# Reading a minibinder's interface with Rpo7

The target is the archaeal DNA-directed RNA polymerase subunit Rpo7: MYYIKTIEDRIRVPPAMFGSELEDAVQAILRERYEGRIYKDLGIILSVNNPKVVSDGMIIPGDSGAYYSVQYDALCFYPMVNEVYKAEIKEIVEFGAFASIGPFQGLLHVSQIDKEKFYYDKKAKTLSSKVLKKAIKKSDDVIVKVSTVSMKSTSSDTKIGLTMRPDGLGRPEWLEAKAAPKKEKKKEKGEEK

The starting minibinder has 85 residues: GSGRARAERDDDNNSVVRLRDNDGEFREVARWPFPDEDDAEFVFVEDSDGNDVYVLMEYDKDEDEVTVTLEFEDGEIVVYVIKRQ

The site centers on the target strands carrying Leu107, His109, Thr148 and Lys159 to Gly161, flanked by Gln112, Lys152 and Arg165. The binder meets it mainly through its fourth and fifth strands.

All structures and binding changes here are computed rather than measured, and reflect how a structure prediction model rates each variant's interface. Every mutation is made in the binder, on the current lead, which is initially the starting design.

## The fourth strand and its neighbors

Problem: Binder Glu41 only grazes target Gln112. What does Glu41Leu do?

Solution: It is predicted to be harmless, with no clear gain, and is not kept. Leucine grazes Gln112 too.

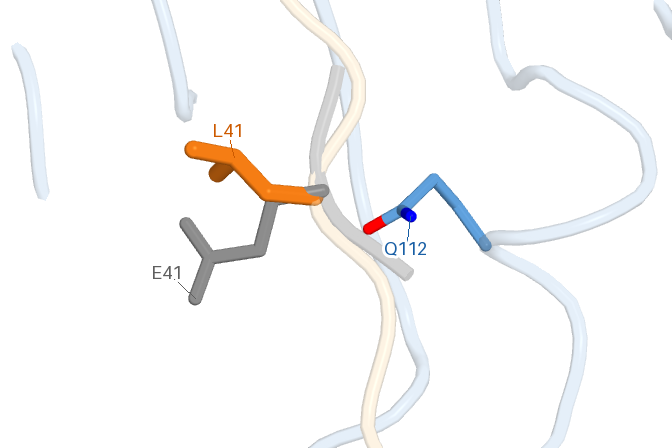
Glu41Leu beside Gln112, with the old side chain gray, the new one orange and target residues blue. These views use one predicted model apiece and draw its polar contacts as dashes; the text counts only contacts that most of the models share.

Problem: Binder Asp39 forms a salt bridge with target Arg165. What if Asp39Tyr is paired with Glu41Gln, beside target Gln112?

Solution: Computed binding falls sharply, and the model cannot place the binder reliably. Losing the charge pair is a plausible cause.

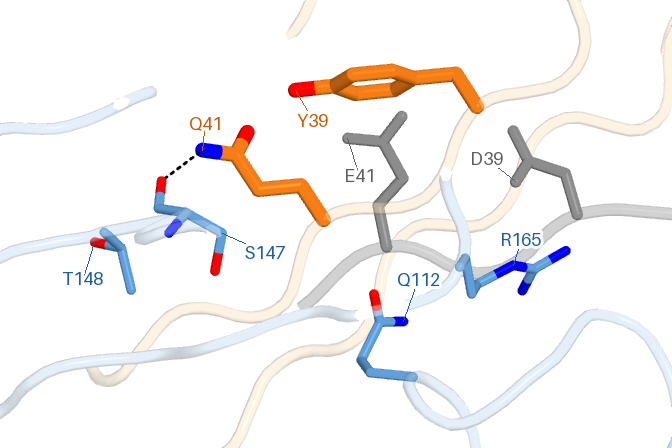
Glu41Gln and Asp39Tyr with target Gln112, Ser147, Thr148 and Arg165.

Problem: Binder Ala40 hydrogen-bonds through its backbone to target Gln112, while Glu46 pairs with target Lys152. How do Ala40Ile and Glu46Ser fare together?

Solution: The variant is a far poorer predicted binder, with an uncertain pose. Crowding by isoleucine or the missing charge could be responsible.

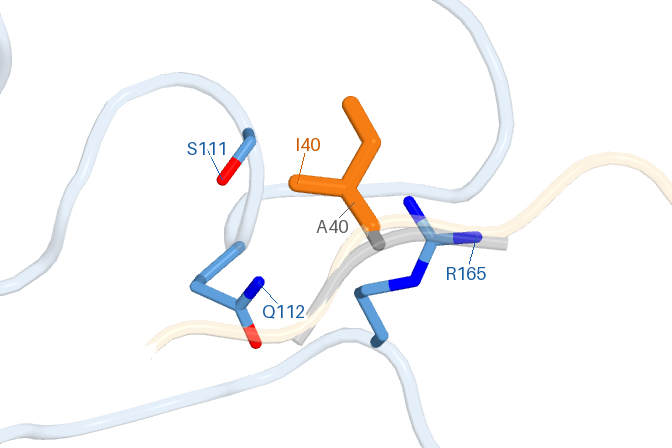
Ala40Ile laid onto the lead's pose, near target Ser111, Gln112 and Arg165.

Problem: Ala40Gln alters the same partner of target Gln112, and Glu58Trp replaces a residue with no steady target contact. What follows?

Solution: By the model, this variant is much less likely to bind. No dependable pose shows which larger side chain is at fault.

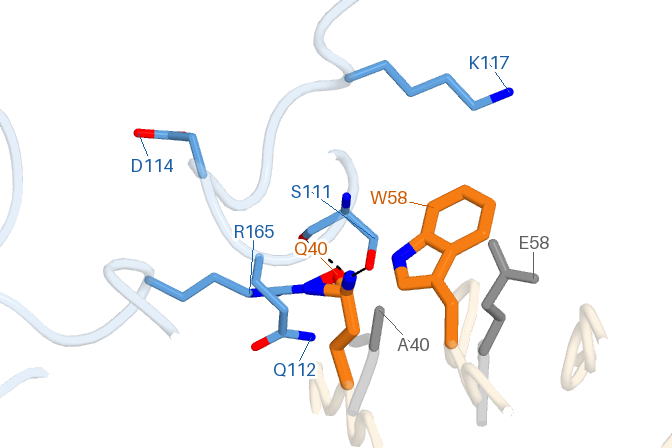
Ala40Gln and Glu58Trp with target Gln112, Asp114, Lys117 and Arg165.

Problem: Given that binder Glu58 makes no lasting contact, does Glu58Met alone matter?

Solution: It is predicted to be harmful, and the placement becomes uncertain. The contacts do not explain why.

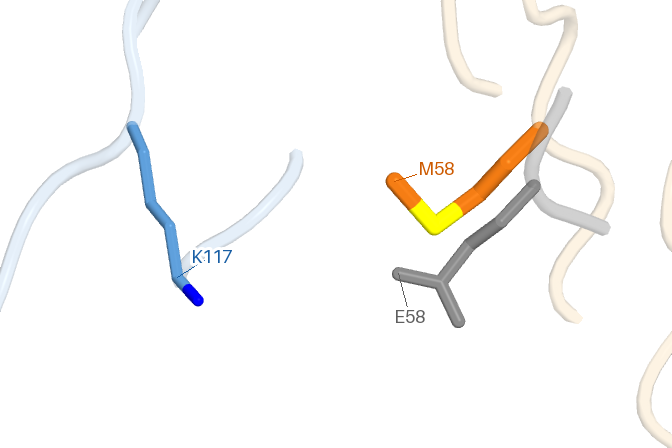
Glu58Met near target Lys117.

## The central phenylalanines and the acidic flanks

Problem: Binder Phe44 rests against target Thr148, Lys159 and Ile160, and its backbone hydrogen-bonds to Thr148. What happens with Phe44Met?

Solution: Computed binding drops steeply, leaving no reliable pose. Methionine is also hydrophobic, so the ring's flat, rigid shape probably matters.

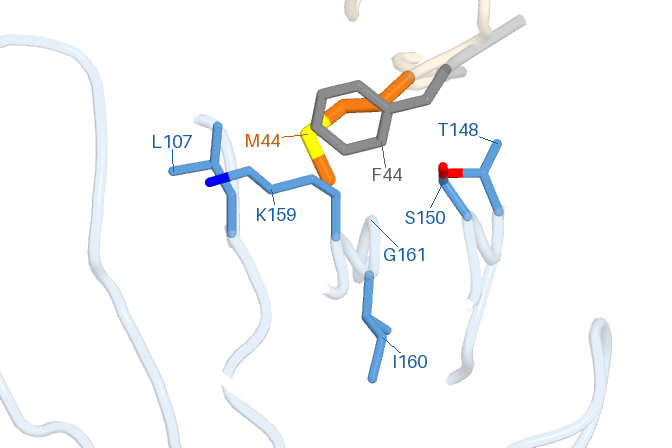
Phe44Met among target Leu107, Thr148, Lys159 and Ile160.

Problem: The backbone of binder loop residue Asp38 hydrogen-bonds to target Arg165. What comes of Asp38Tyr with Phe44Ala, at the central packing site?

Solution: The pair is predicted to be very harmful, and the model settles on no clear arrangement. Alanine likely leaves the ring's space empty, though the loop change may contribute.

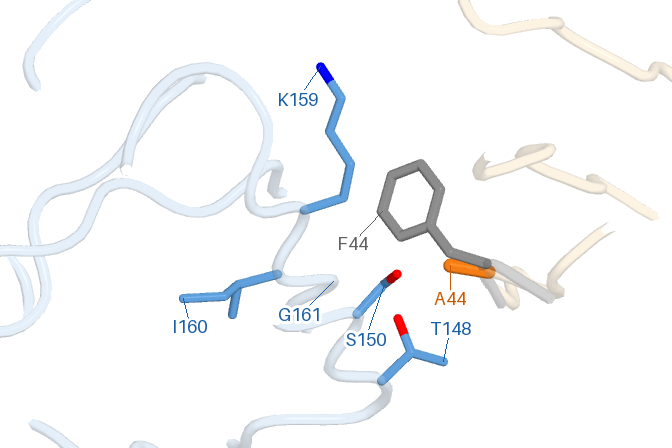
Phe44Ala facing target Thr148, Lys159, Ile160 and Gly161.

Problem: Asp38Val changes that same neighbor of target Arg165, and Glu73Ser changes a loop residue without a stable contact. How does the model respond?

Solution: It predicts much worse binding and an unsure pose. Removing two acids may weaken attraction to this basic site, or valine may strain the loop.

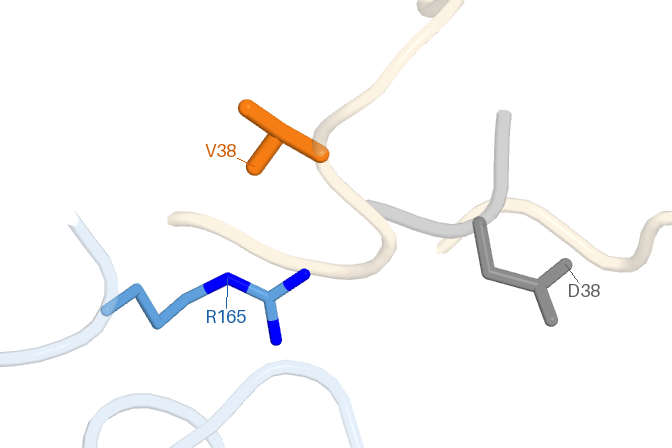
Asp38Val overlaid on the lead's pose, beside target Arg165.

Problem: Phe44Tyr adds a hydroxyl to the ring against target Ile160, and Glu46Arg reverses the charge facing target Lys152. What is the result?

Solution: Computed binding goes far down, with no trustworthy placement. Arginine may repel the lysine, and the hydroxyl may fit poorly.

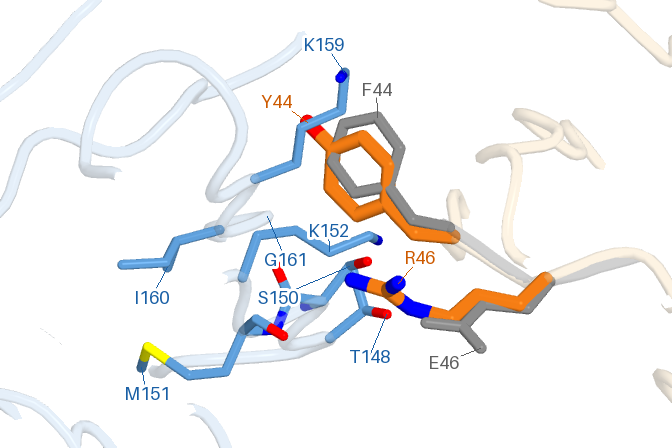
Phe44Tyr and Glu46Arg on the lead's pose, with target Thr148, Lys152, Lys159 and Ile160.

Problem: Glu46Asp shortens the acid paired with target Lys152, while Glu41Tyr puts a ring beside target Gln112. Which way does predicted binding move?

Solution: It goes down. Asp46 keeps the salt bridge, Tyr41 only brushes Gln112, and binder Glu37 gains a bridge to target Lys115. However, binder Phe44 loses its backbone hydrogen bond to target Thr148, perhaps because the shorter acid pulls the strand out of line.

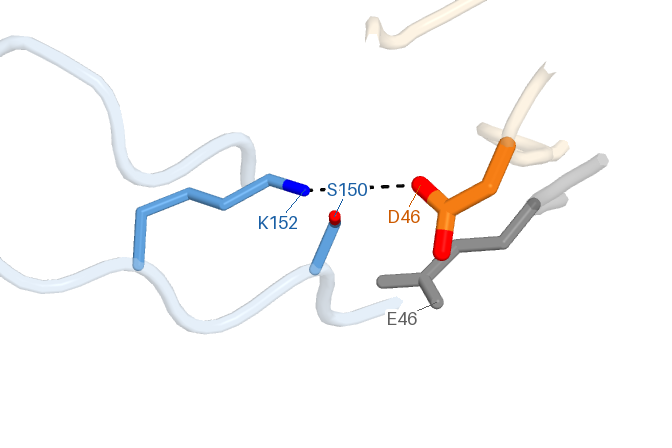
Glu46Asp with target Ser150 and Lys152.

Problem: Binder Asp52 hydrogen-bonds to target Ser150, pairs with Lys152 and lies against Lys159. What about Asp52Glu together with Phe44His, over target Ile160?

Solution: This is a much poorer predicted binder, lacking a settled pose. Histidine may be too polar for the patch, or glutamate too long for aspartate's contacts.

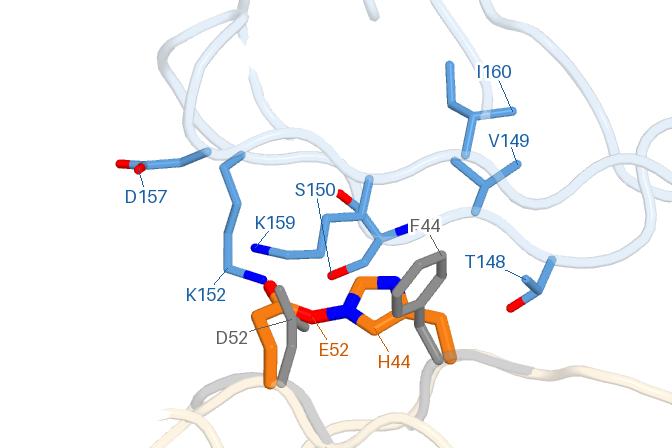
Phe44His and Asp52Glu on the lead's pose, with target Thr148, Ser150, Lys152 and Lys159.

Problem: Binder Phe42 nestles among target Leu107, His109, Gln112 and Gly161. How does Phe42Ser fare with Glu46Phe, opposite target Lys152?

Solution: The model finds binding far less likely and the pose doubtful. A packing ring and a salt-bridging acid both disappear, and either loss might suffice.

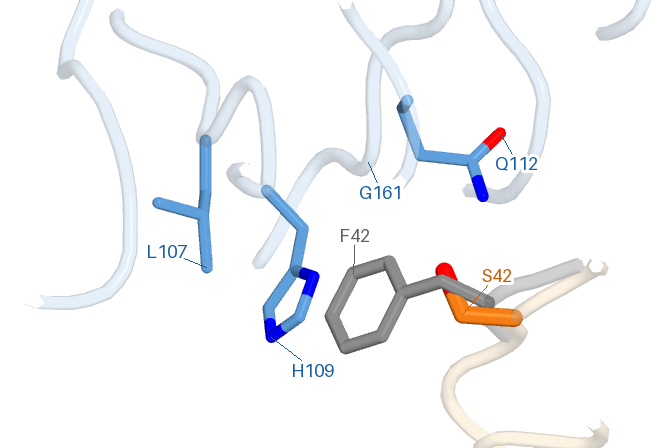
Phe42Ser superimposed on the lead's pose, among target Leu107, His109, Gln112 and Gly161.

Problem: Asp52Asn neutralizes a partner of target Lys152, and Ala40Gln enlarges the residue bonded to target Gln112. What do they do together?

Solution: They are predicted to be strongly harmful, and no firm pose emerges. Both Gln40 variants fare badly, so the lost charge cannot be singled out.

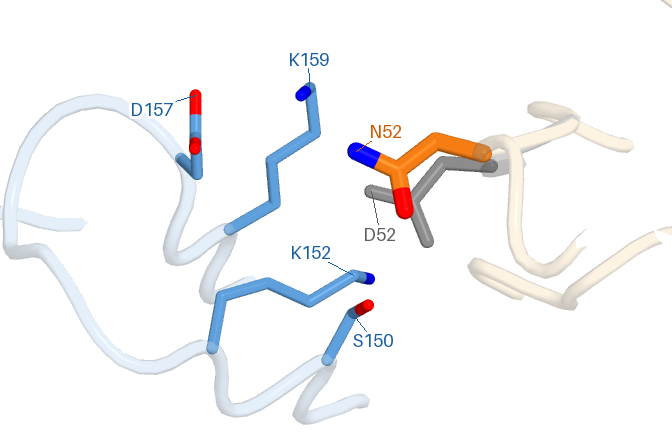
Asp52Asn on the lead's pose, near target Ser150, Lys152, Asp157 and Lys159.

## Around target Thr148, Arg165 and Gln112

Problem: Binder Val43 leans on target Thr148. What does one more carbon, through Val43Ile, do?

Solution: It is predicted to be helpful, and this variant becomes the current lead. Ile43 still touches Thr148, binder Ala40 gains a backbone hydrogen bond to target Arg165, and binder Tyr54 now meets target Lys159. Isoleucine keeps the branching that suits a strand and may seat it more snugly.

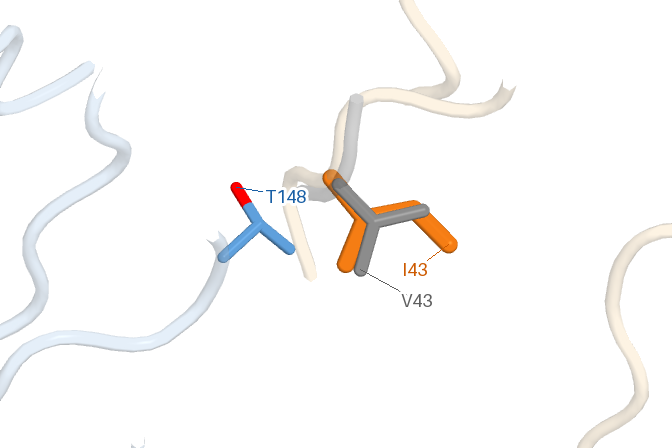
Val43Ile against target Thr148.

Problem: With Ile43 in place, Asp39Ile replaces the acid paired with target Arg165. What is the effect?

Solution: Computed binding plunges and the placement turns unreliable, so Asp39 stays. Both uncharged replacements tried here accompany large losses, suggesting that the salt bridge matters.

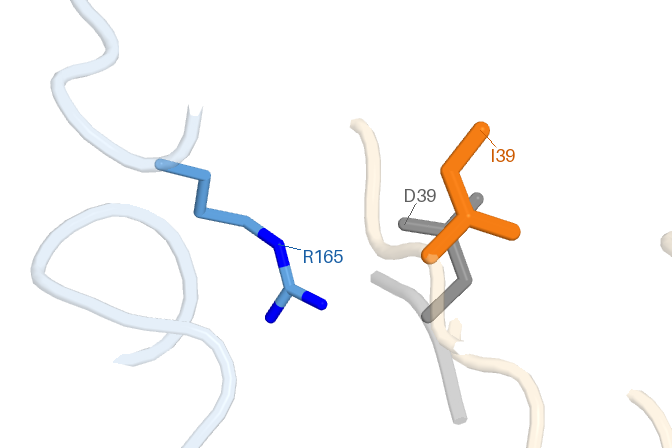
Asp39Ile beside target Arg165.

Problem: In the current lead, Glu41 skims target Gln112 and Tyr54 lies against target Lys159. What follows from Glu41Leu with Tyr54Ser?

Solution: The variant is predicted to bind far better and becomes the current lead. Leu41 still only skims Gln112, Ser54 makes no steady contact, and binder Ala40 loses its bond to target Arg165, so the contacts do not explain the gain. Glu41Leu made little difference earlier, which hints that removing the bulky tyrosine helps, but Tyr54Ser is never tested alone.

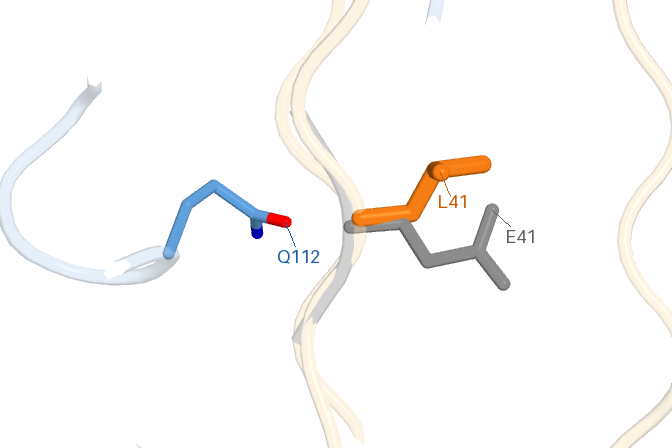
Glu41Leu next to target Gln112.

Problem: Binder Ala40 retains its backbone hydrogen bond to target Gln112. How does Ala40Tyr fare?

Solution: It gives a far poorer predicted binder with no convincing pose, and is dropped. As with isoleucine and glutamine here, there is probably too little room where the backbone approaches the target.

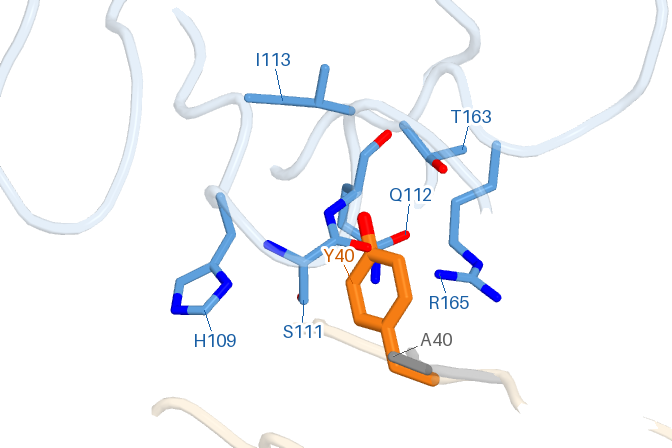
Ala40Tyr laid onto the lead's pose, near target His109, Gln112, Thr163 and Arg165.

## The whole interface

The best design carries Glu41Leu, Val43Ile and Tyr54Ser: GSGRARAERDDDNNSVVRLRDNDGEFREVARWPFPDEDDALFIFVEDSDGNDVSVLMEYDKDEDEVTVTLEFEDGEIVVYVIKRQ

It is predicted to bind far better than the start, and its interface is modelled with confidence.

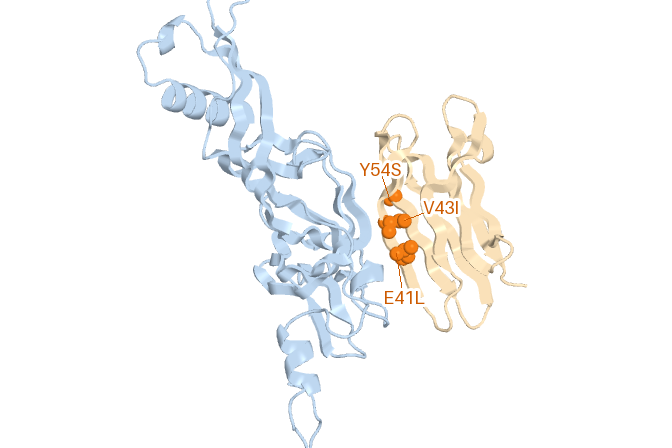
The final complex, with the target pale blue, the binder pale orange and side chains that differ from the start as orange spheres.

The predictions favor a binder strand that hydrogen-bonds through its backbone to target Gln112, Ser147 and Thr148 and presents two phenylalanines. Binder Phe42 covers target Leu107, His109 and Gln112, while binder Phe44 covers target Leu107 and Lys159 to Gly161. Nearby, the aliphatic Ile43 and Leu56 rest on target Thr148 and His109, respectively.

Around this center, the model prefers acids: binder Asp39 for target Arg165, Glu46 for target Lys40, Ser150 and Lys152, and Asp52 for target Ser150 and Lys152. It also favors a small alanine at binder position 40, and Leu41 together with Ser54.

The predictions argue against enlarging binder Ala40, replacing Phe44 or removing acids, even Glu58, which has no steady partner. The evidence for keeping Asp38, Phe42, Glu46 and Asp52 is less direct, since each is changed only alongside another mutation.